The target is the bacterial pilus assembly protein HicB.

Target sequence: MNSKHQKTLQAVFAKPISATIEWRRIELLLIGIGCQCVEGEGSRVSFLMNCHRLDLHRPHPGKEAKRYQVKDVQSFLVLIGVKP

Starting antibody Fv, numbered sequentially along each chain: VH: QVQLQESGPGLVKPSETLSLTCTVSGGSISDFFFGWGWIRQPPGKGLEWIGSIFFLGNPRYNPSLKSRVTISVDTSKNQFSLKMNSMTAADTAVYYCARSELVEVDPEEDEFSWTFDYWGQGTLVTVSS VL: QSALTQPPSVSGAPGQRVAISCTGSSADTEAIDYVHWYQQLPRTAPKLLIYGNSNRPSGVPDRFSGSQSGTSASLVITGLQPEDEADYFCQSSGVRTGLSVFGTGTKVTVL

Predicted structure:
Amino acid sequence: MNSKHQKTLQAVFAKPISATIEWRRIELLLIGIGCQCVEGEGSRVSFLMNCHRLDLHRPHPGKEAKRYQVKDVQSFLVLIGVKP
Amino acid sequence: QVQLQESGPGLVKPSETLSLTCTVSGGSISDFFFGWGWIRQPPGKGLEWIGSIFFLGNPRYNPSLKSRVTISVDTSKNQFSLKMNSMTAADTAVYYCARSELVEVDPEEDEFSWTFDYWGQGTLVTVSS
Amino acid sequence: QSALTQPPSVSGAPGQRVAISCTGSSADTEAIDYVHWYQQLPRTAPKLLIYGNSNRPSGVPDRFSGSQSGTSASLVITGLQPEDEADYFCQSSGVRTGLSVFGTGTKVTVL
Repeated sequence: MNSKHQKTLQAVFAKPISATIEWRRIELLLIGIGCQCVEGEGSRVSFLMNCHRLDLHRPHPGKEAKRYQVKDVQSFLVLIGVKP
Repeated sequence: QVQLQESGPGLVKPSETLSLTCTVSGGSISDFFFGWGWIRQPPGKGLEWIGSIFFLGNPRYNPSLKSRVTISVDTSKNQFSLKMNSMTAADTAVYYCARSELVEVDPEEDEFSWTFDYWGQGTLVTVSS
Repeated sequence: QSALTQPPSVSGAPGQRVAISCTGSSADTEAIDYVHWYQQLPRTAPKLLIYGNSNRPSGVPDRFSGSQSGTSASLVITGLQPEDEADYFCQSSGVRTGLSVFGTGTKVTVL
């Protein structure tokens, strides 16, 4: 069992919205639940679950996801039926 | 513990469609941390990955087979299925279903990879000319 | 698409060491950074033997080991035993794509 994915899922749903989640944790979580990960121009990356799409930009220069990105990830996970 | 079992016809006529089902027990096909794959093995030959299906029926296919393969999920029966169109003698093989997971393989480099950790016993499909 | 390349067969006497290579496509620099190994005993399904080059699942004897260098991975069996006679397959995957590829397979014969 992959406890790192579970910890990331719980962190994404934390209240208040976290500013300390490393981007790579979110990326691996979304890939691990089966999203297709598609690179766009520049820092743009998209995660696809069937007809559902989440568009994000990799954080730069830091490595942590910004709060608004974590909120978008949380909303996306709720939309596709993933709960902590 | 998770168990997988293939079912379907052992004989398919050339040009027709193969339809196989894998029944999962001891676990839920709806668990979003797992994928579910189909792998085949022609007699006396190696393994070929056909495709996998993930949460909400989100599939991936071997590019060389993609045009004629469909994998689907029936969560109410805890099953996933393979359909392969236009069967030929070259498609004669043992067909396996397997569970997949993205697992940590290198903590130091923070690397992960897809494995297949539980397999069904396999079912032989013969394409009769 | 393209299978990973393995020798068709290797053999050894009981107690000896055998090694099985697994190499990526010669068409590019596709590193096979992390490779998994499966043992297929006669008339049985494959079983996960080694994952991520060198990790052994519970219950796998320590005479099975693996390593990776460059574009090649290796499975080593030391202290070869009659029950090790089987087919062995390597596998790699694209993490982001979810696409997998298996090796061509190696038959290990115990003399």

All structures and binding outcomes here are computed predictions of the interface, and none has been tested by experiment.

## Heavy-chain F55L+L102G+D110P

In the starting design, heavy-chain F55 lies against target I33, M49 and V82. Heavy-chain L102 covers target I31 and G32, its backbone hydrogen-bonding to H5, and heavy-chain D110 forms salt bridges with target R24 and R25. Changing them to leucine, glycine and proline is predicted to diminish binding sharply.

The variant cannot be placed reliably on the target. Proline removes a charge suited to the arginine pair and glycine removes a hydrophobic side chain, but their effects cannot be separated.

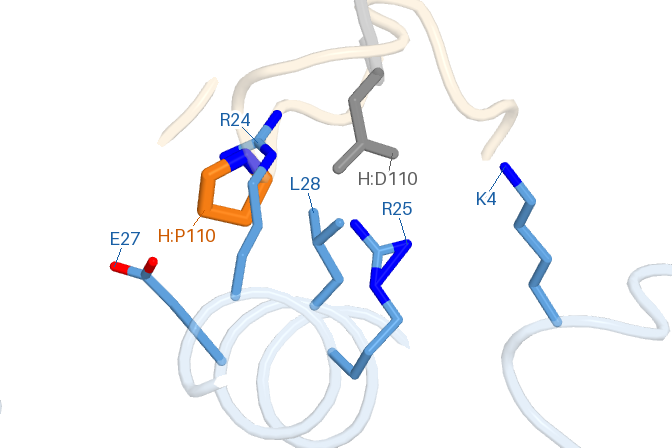
Heavy-chain D110P, laid onto the parent's pose, with the old side chain gray, the new one orange and target K4, R24, R25, E27 and L28 blue. Throughout, dashed lines are the polar contacts of just the one model drawn; the description keeps to bonds found in a majority of the models.

## Heavy-chain F34L

Heavy-chain F34, which has no consistent target contact, becomes leucine. The change is predicted to diminish binding.

Leucine only grazes target G32, but its neighbours shift. Heavy-chain F33 trades target Q6 for M1 and G32, heavy-chain F55 leaves target M49, and heavy-chain L102 loses its hydrogen bond to target H5. The effect is probably indirect, through loop positioning.

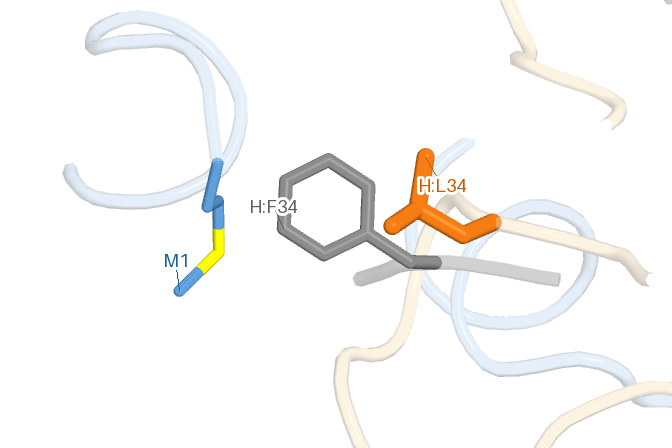
Heavy-chain F34L, with target M1.

## Heavy-chain F112W + light-chain I32G+G94E

Heavy-chain F112 rests on target H5 and L28, while neither light-chain residue has a stable partner. Together the three changes are predicted to boost binding, and this variant becomes the parent sequence.

Tryptophan keeps both contacts and reaches target K4, and light-chain R96 gains a backbone hydrogen bond with target C37. The larger ring may cover this helical surface better, though the light-chain changes, still off the target, could contribute indirectly.

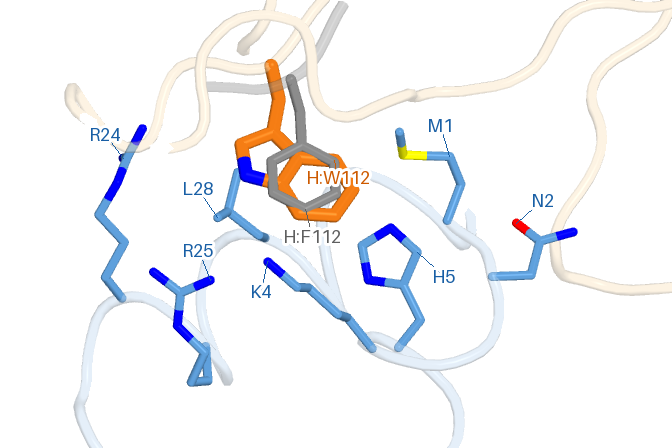
Heavy-chain F112W among target M1, N2, K4, H5, R24, R25 and L28.

## Light-chain L99I

Light-chain L99 makes no lasting contact with the target. With isoleucine here, predicted binding is essentially unchanged, and the parent sequence stays.

Isoleucine finds no partner either, which may be why the swap matters little in this background.

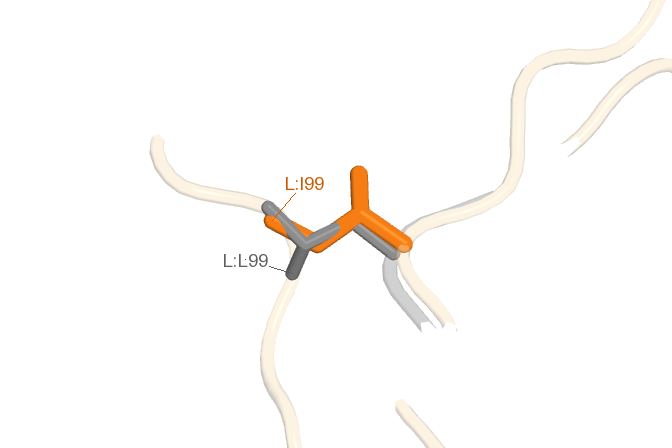
Light-chain L99I, with no target residue close enough to show.

## Heavy-chain F33Y

This change adds a hydroxyl to heavy-chain F33, whose ring sits against target H5 and L29. Binding is predicted to stay about level, so phenylalanine is retained.

Tyrosine keeps target H5, loses L29, and both touches and hydrogen-bonds to Q6. The polar gain may simply offset the hydrophobic loss.

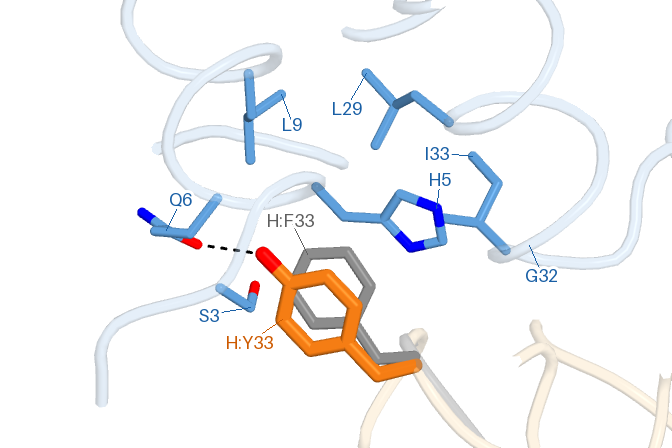
Heavy-chain F33Y near target H5, Q6, L9 and L29.

## Heavy-chain F33I+L56D + light-chain R96I

Heavy-chain F33 contacts target H5 and L29, and heavy-chain L56 lies against target M49 and I80. Light-chain R96 forms salt bridges with target E27 and E39 and pairs with the C37 backbone. Replacing all three is predicted to diminish binding greatly.

No dependable pose emerges. Plausibly, losing the salt bridges, removing a ring and placing a charge on a hydrophobic patch all cost something, in unknown shares.

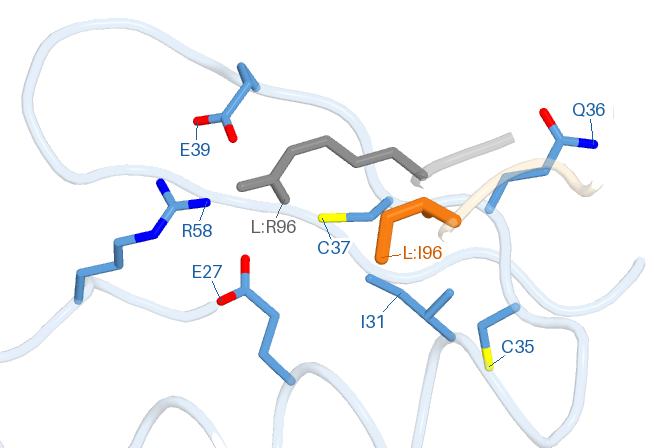
Light-chain R96I, laid onto the parent's pose, with target E27, C37, E39 and R58.

## Heavy-chain L56V+G57P+N58D

In this stretch of CDR-H2, L56 touches target M49 and I80, G57 brushes target N50, and N58 hydrogen-bonds to the target backbone at G34 and N50. The triple change is predicted to diminish binding steeply.

Valine contacts target I33, G34 and M49 but not I80, and heavy-chain F55 loses target I33 and M49. Proline and aspartate make only glancing contacts. Aspartate cannot donate hydrogen bonds as asparagine's amide does, and proline restricts the backbone, so either could unsettle this loop.

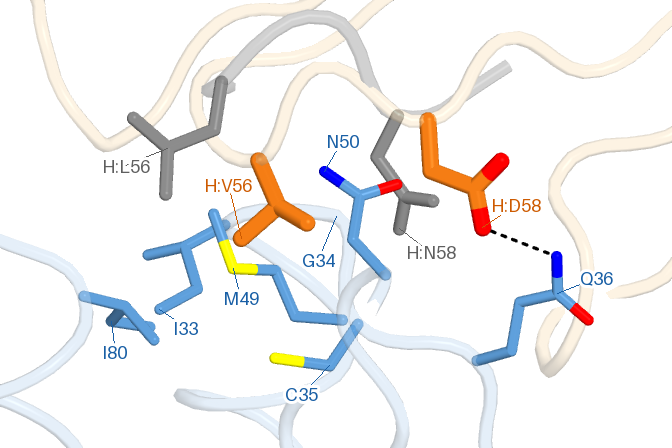
Heavy-chain L56V+N58D, with target I33, G34, Q36, M49, N50 and I80.

## Heavy-chain F33R+W114T

Two heavy-chain aromatics change: F33, on target H5 and L29, and W114, on target I31 and G32. Predicted binding is severely diminished.

The model gives no trustworthy placement from which to read contacts. Both rings cover largely nonpolar helical surface, which a charged arginine and a small threonine probably suit poorly, although neither change is tested alone.

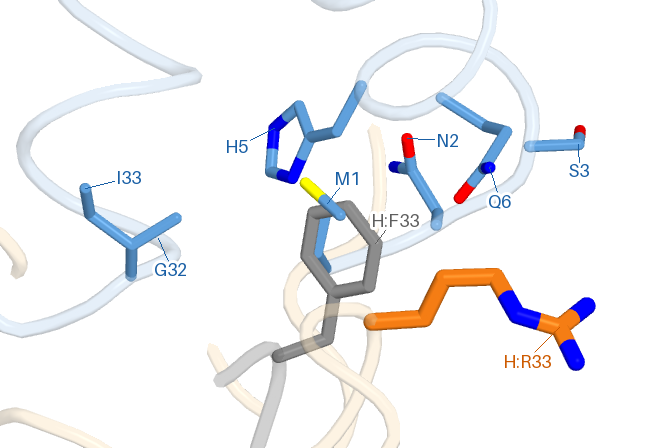
Heavy-chain F33R, with target M1, H5, Q6, G32 and I33.

## Heavy-chain F32M+R60Q+L102I

Heavy-chain F32 nestles against target L9, I33 and V82. Heavy-chain R60 hydrogen-bonds to the target backbone at G34 and C35, and heavy-chain L102 touches target I31 and G32. This combination is predicted to diminish binding by a wide margin.

The binding pose becomes uncertain. Glutamine may be too short to replace arginine's hydrogen bonds, and the two reshaped hydrophobic side chains may also fit less well.

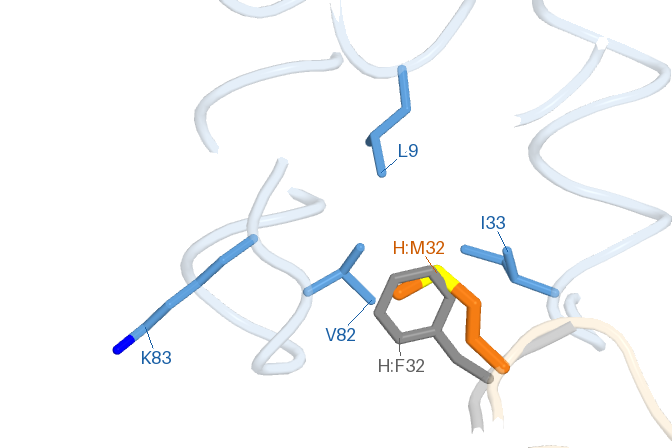
Heavy-chain F32M beside target L9, I33, V82 and K83.

## Heavy-chain L56Q

Glutamine replaces heavy-chain L56, which touches target M49 and I80 and hydrogen-bonds through its backbone to N50. The prediction shows no appreciable change in binding, and leucine stays.

Glutamine preserves the target M49 and N50 interactions and hydrogen-bonds to the I80 backbone. This position apparently accepts a neutral polar side chain that finds a partner.

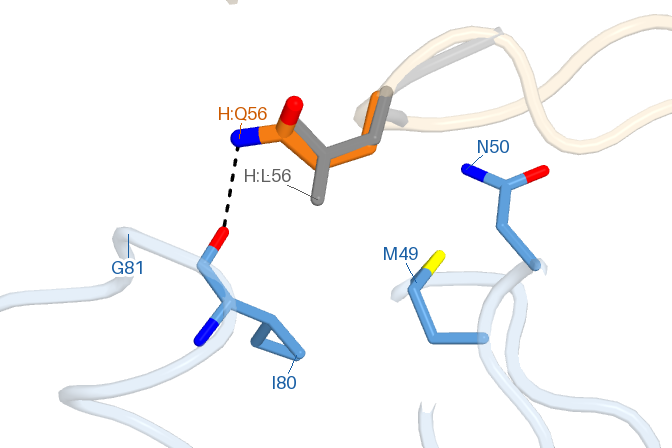
Heavy-chain L56Q, with target M49, N50, I80 and G81.

## Light-chain V95L+T97S

On either side of light-chain R96, V95 just reaches target I31 and T97 has no regular contact. The pair of changes is predicted to boost binding and is carried into the parent sequence.

Leucine now sits properly against target I31, serine skims Q36 and C37, and heavy-chain N58 adds a hydrogen bond to the target L48 backbone. Some CDR-H3 packing is lost. Leucine's longer reach is an attractive explanation, but serine may share the credit.

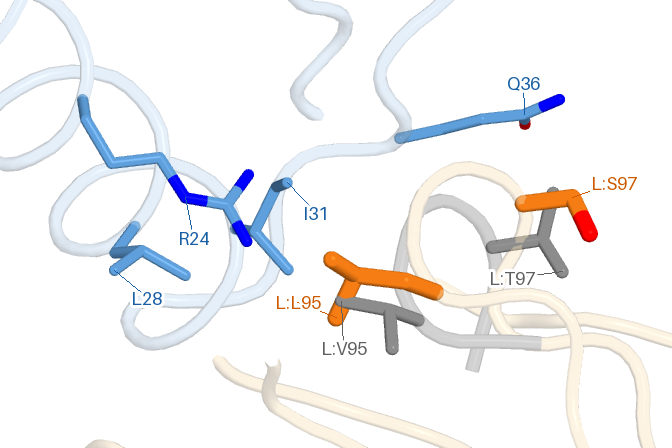
Light-chain V95L+T97S, with target R24, L28, I31 and Q36.

## Heavy-chain F54Y+N58Q+D110Y

Heavy-chain F54 lies over target G34, heavy-chain N58 hydrogen-bonds to the target backbone at G34, L48 and N50, and heavy-chain D110 engages target R24 and R25. The variant is predicted to diminish binding drastically.

It has no well-defined pose. Lengthening the amide could misalign its hydrogen bonds, and tyrosine cannot keep aspartate's salt bridge, but no single culprit is established.

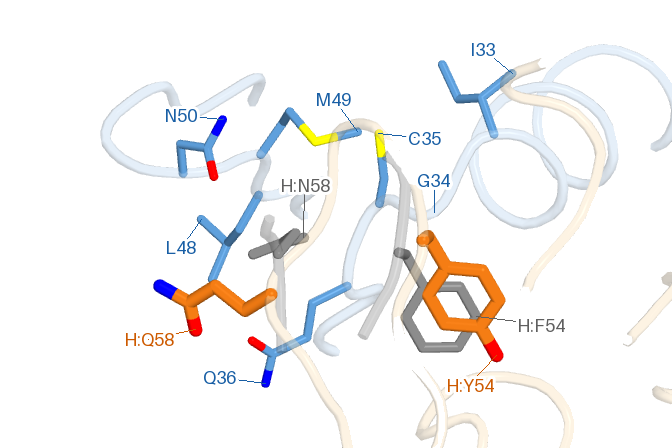
Heavy-chain F54Y+N58Q, with target G34, L48, M49 and N50.

## Heavy-chain F33Y+F55A

Heavy-chain F33 now contacts target M1, H5, L29 and G32, while heavy-chain F55 covers target I33, M49 and V82. Tyrosine and alanine leave predicted binding about where it was, and neither is adopted.

Tyrosine again hydrogen-bonds to target Q6. Alanine loses the old ring's contacts, but heavy-chain F54 picks up target I33, perhaps compensating. At least in this pairing, the ring at heavy-chain position 55 seems dispensable.

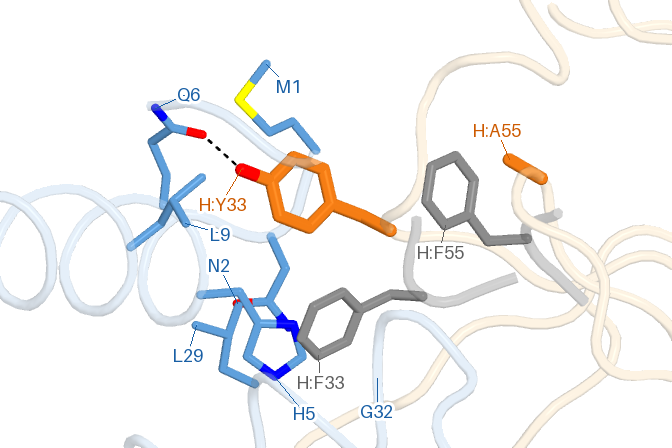
Heavy-chain F33Y+F55A, with target M1, H5, Q6, L29 and G32.

## Light-chain L99I revisited

Light-chain L99, still without a steady target partner, is again changed to isoleucine. This time the change is predicted to diminish binding.

The contacts offer no explanation, since isoleucine also stays off the target. The parent sequence now carries light-chain V95L+T97S in the same loop, which might accommodate a beta-branched residue differently.

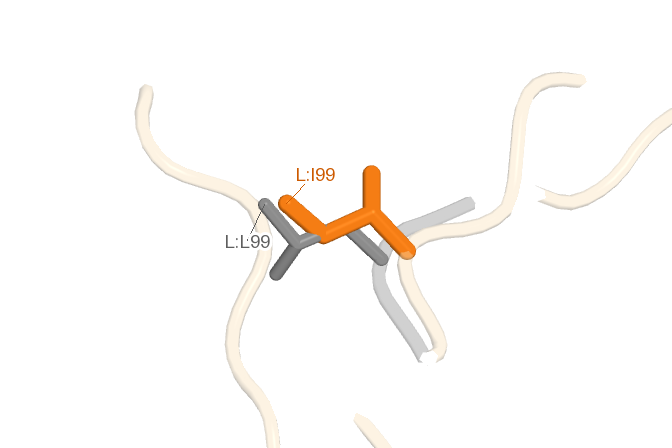
Light-chain L99I, with no target residue within drawing range.

## Heavy-chain F32I+F33L+W112E

Three heavy-chain rings are replaced: F32 on target M1, I33 and V82; F33 on target M1, H5, L29 and G32; and W112 on target H5 and L28. The modelled effect is to diminish binding.

Isoleucine keeps target I33 and V82, while leucine gains Q6 but loses L29 and G32. Glutamate hydrogen-bonds to target N2 and H5 and forms a salt bridge with R25. These gains apparently fail to repay the lost aromatic packing and the hydrogen bonds that heavy-chain N58 loses to target L48 and N50.

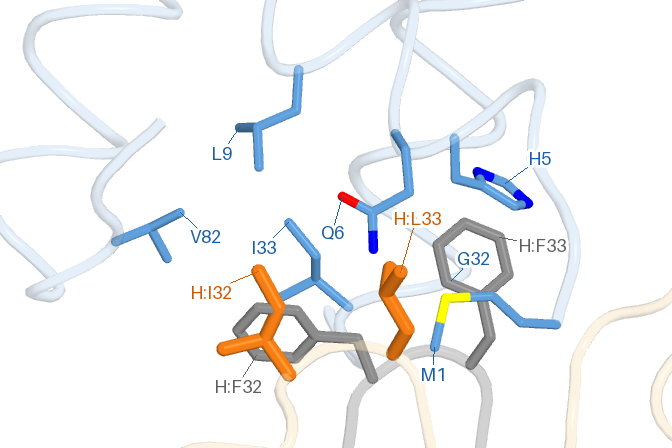
Heavy-chain F32I+F33L, with target M1, H5, Q6, G32, I33 and V82.

## Light-chain A31F

Light-chain A31, which does not consistently touch the target, grows to phenylalanine. Predicted binding holds roughly steady, and alanine is kept.

Even the large ring finds no stable contact, suggesting that this CDR-L1 position lies outside the interface.

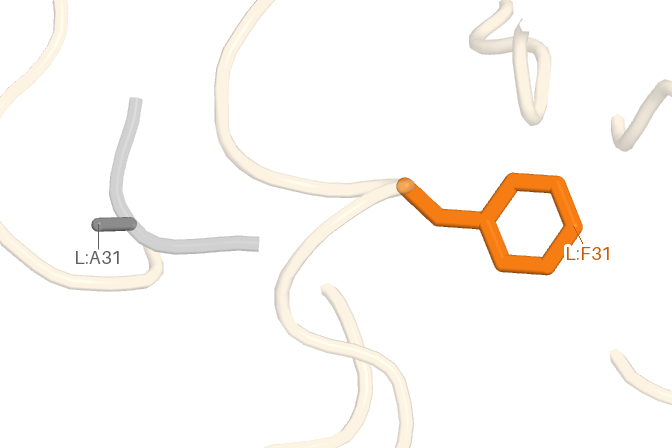
Light-chain A31F, with the parent laid onto the new pose and no target residue near enough to draw.

## Heavy-chain F34L revisited

In the current parent sequence, heavy-chain F34 grazes target G32. Leucine here is now predicted to boost binding, and it is carried forward.

Leucine makes the same marginal contact, and heavy-chain W112 gains target N2, which hardly explains the reversal. Presumably this position influences how the loops sit, with an effect that depends on the changes adopted since its earlier test.

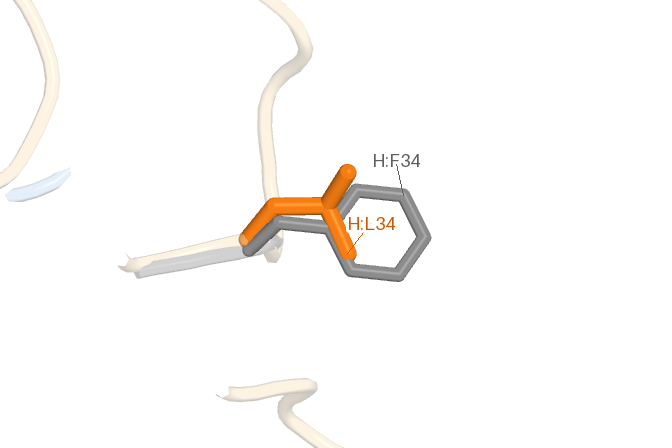
Heavy-chain F34L, with no target residue close enough to appear.

## Heavy-chain R60K

Heavy-chain R60 hydrogen-bonds to the target backbone at G34 and C35 and leans on Q36. Substituting lysine is predicted to diminish binding sharply.

Lysine only brushes target G34 and C35, and heavy-chain F33 loses its hold on target G32. Because the charge is preserved, the likely requirement is the reach and hydrogen-bonding geometry of arginine's guanidinium group.

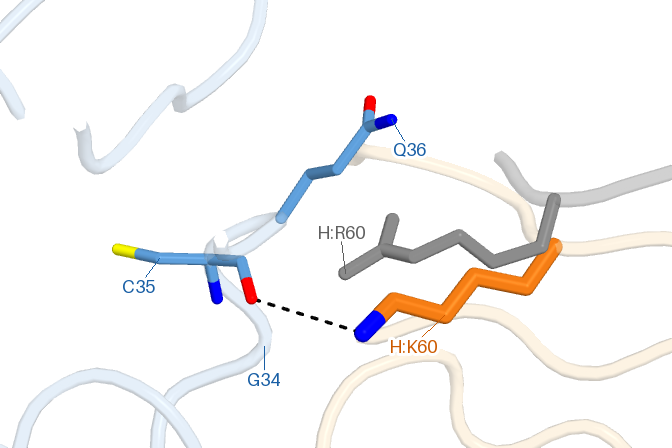
Heavy-chain R60K, with target G34, C35 and Q36.

## The resulting design and what HicB wants

The best design carries heavy-chain F34L+F112W and light-chain I32G+G94E+V95L+T97S, which together are predicted to boost binding greatly over the start, with a confidently modelled interface.

Final sequence: VH: QVQLQESGPGLVKPSETLSLTCTVSGGSISDFFLGWGWIRQPPGKGLEWIGSIFFLGNPRYNPSLKSRVTISVDTSKNQFSLKMNSMTAADTAVYYCARSELVEVDPEEDEWSWTFDYWGQGTLVTVSS VL: QSALTQPPSVSGAPGQRVAISCTGSSADTEAGDYVHWYQQLPRTAPKLLIYGNSNRPSGVPDRFSGSQSGTSASLVITGLQPEDEADYFCQSSELRSGLSVFGTGTKVTVL

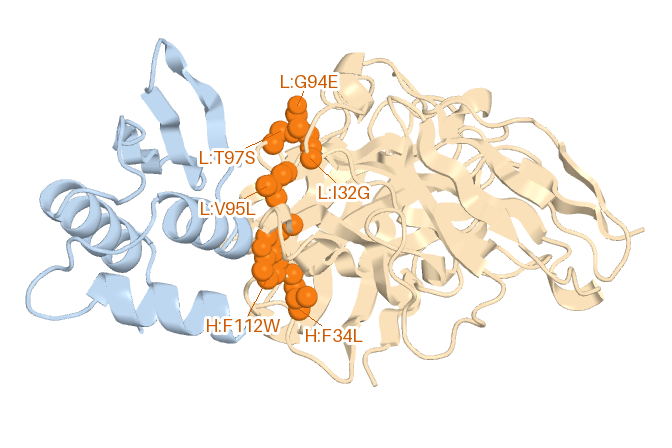
The final complex, with the target pale blue, the binder pale orange and side chains that differ from the start as orange spheres.

The predictions favor precise hydrogen bonding to the target backbone at G34, C35, L48 and N50. Arginine at heavy-chain 60 is the clearest requirement, and asparagine at heavy-chain 58 is supported by its contacts and by combined changes.

On the target helices, they favor aromatics at heavy-chain 32, 33, 112 and 114, with tryptophan at the last two, and light-chain L95 against target I31. Complementary charges surround this packing: heavy-chain E104, D110 and E111 face target K4, R25 and R24, respectively, and light-chain R96 faces target E27 and E39. These preferences rest mostly on contacts and grouped changes.

There is room for tyrosine at heavy-chain 33, alone or with alanine at 55, and for glutamine at 56. The predictions argue against lysine at heavy-chain 60, stripping several rings together, and combinations that remove salt bridges or put acids or proline into heavy-chain 56 to 58. Positions with little contact, such as heavy-chain 34 and light-chain 99, are best judged afresh in each parent sequence.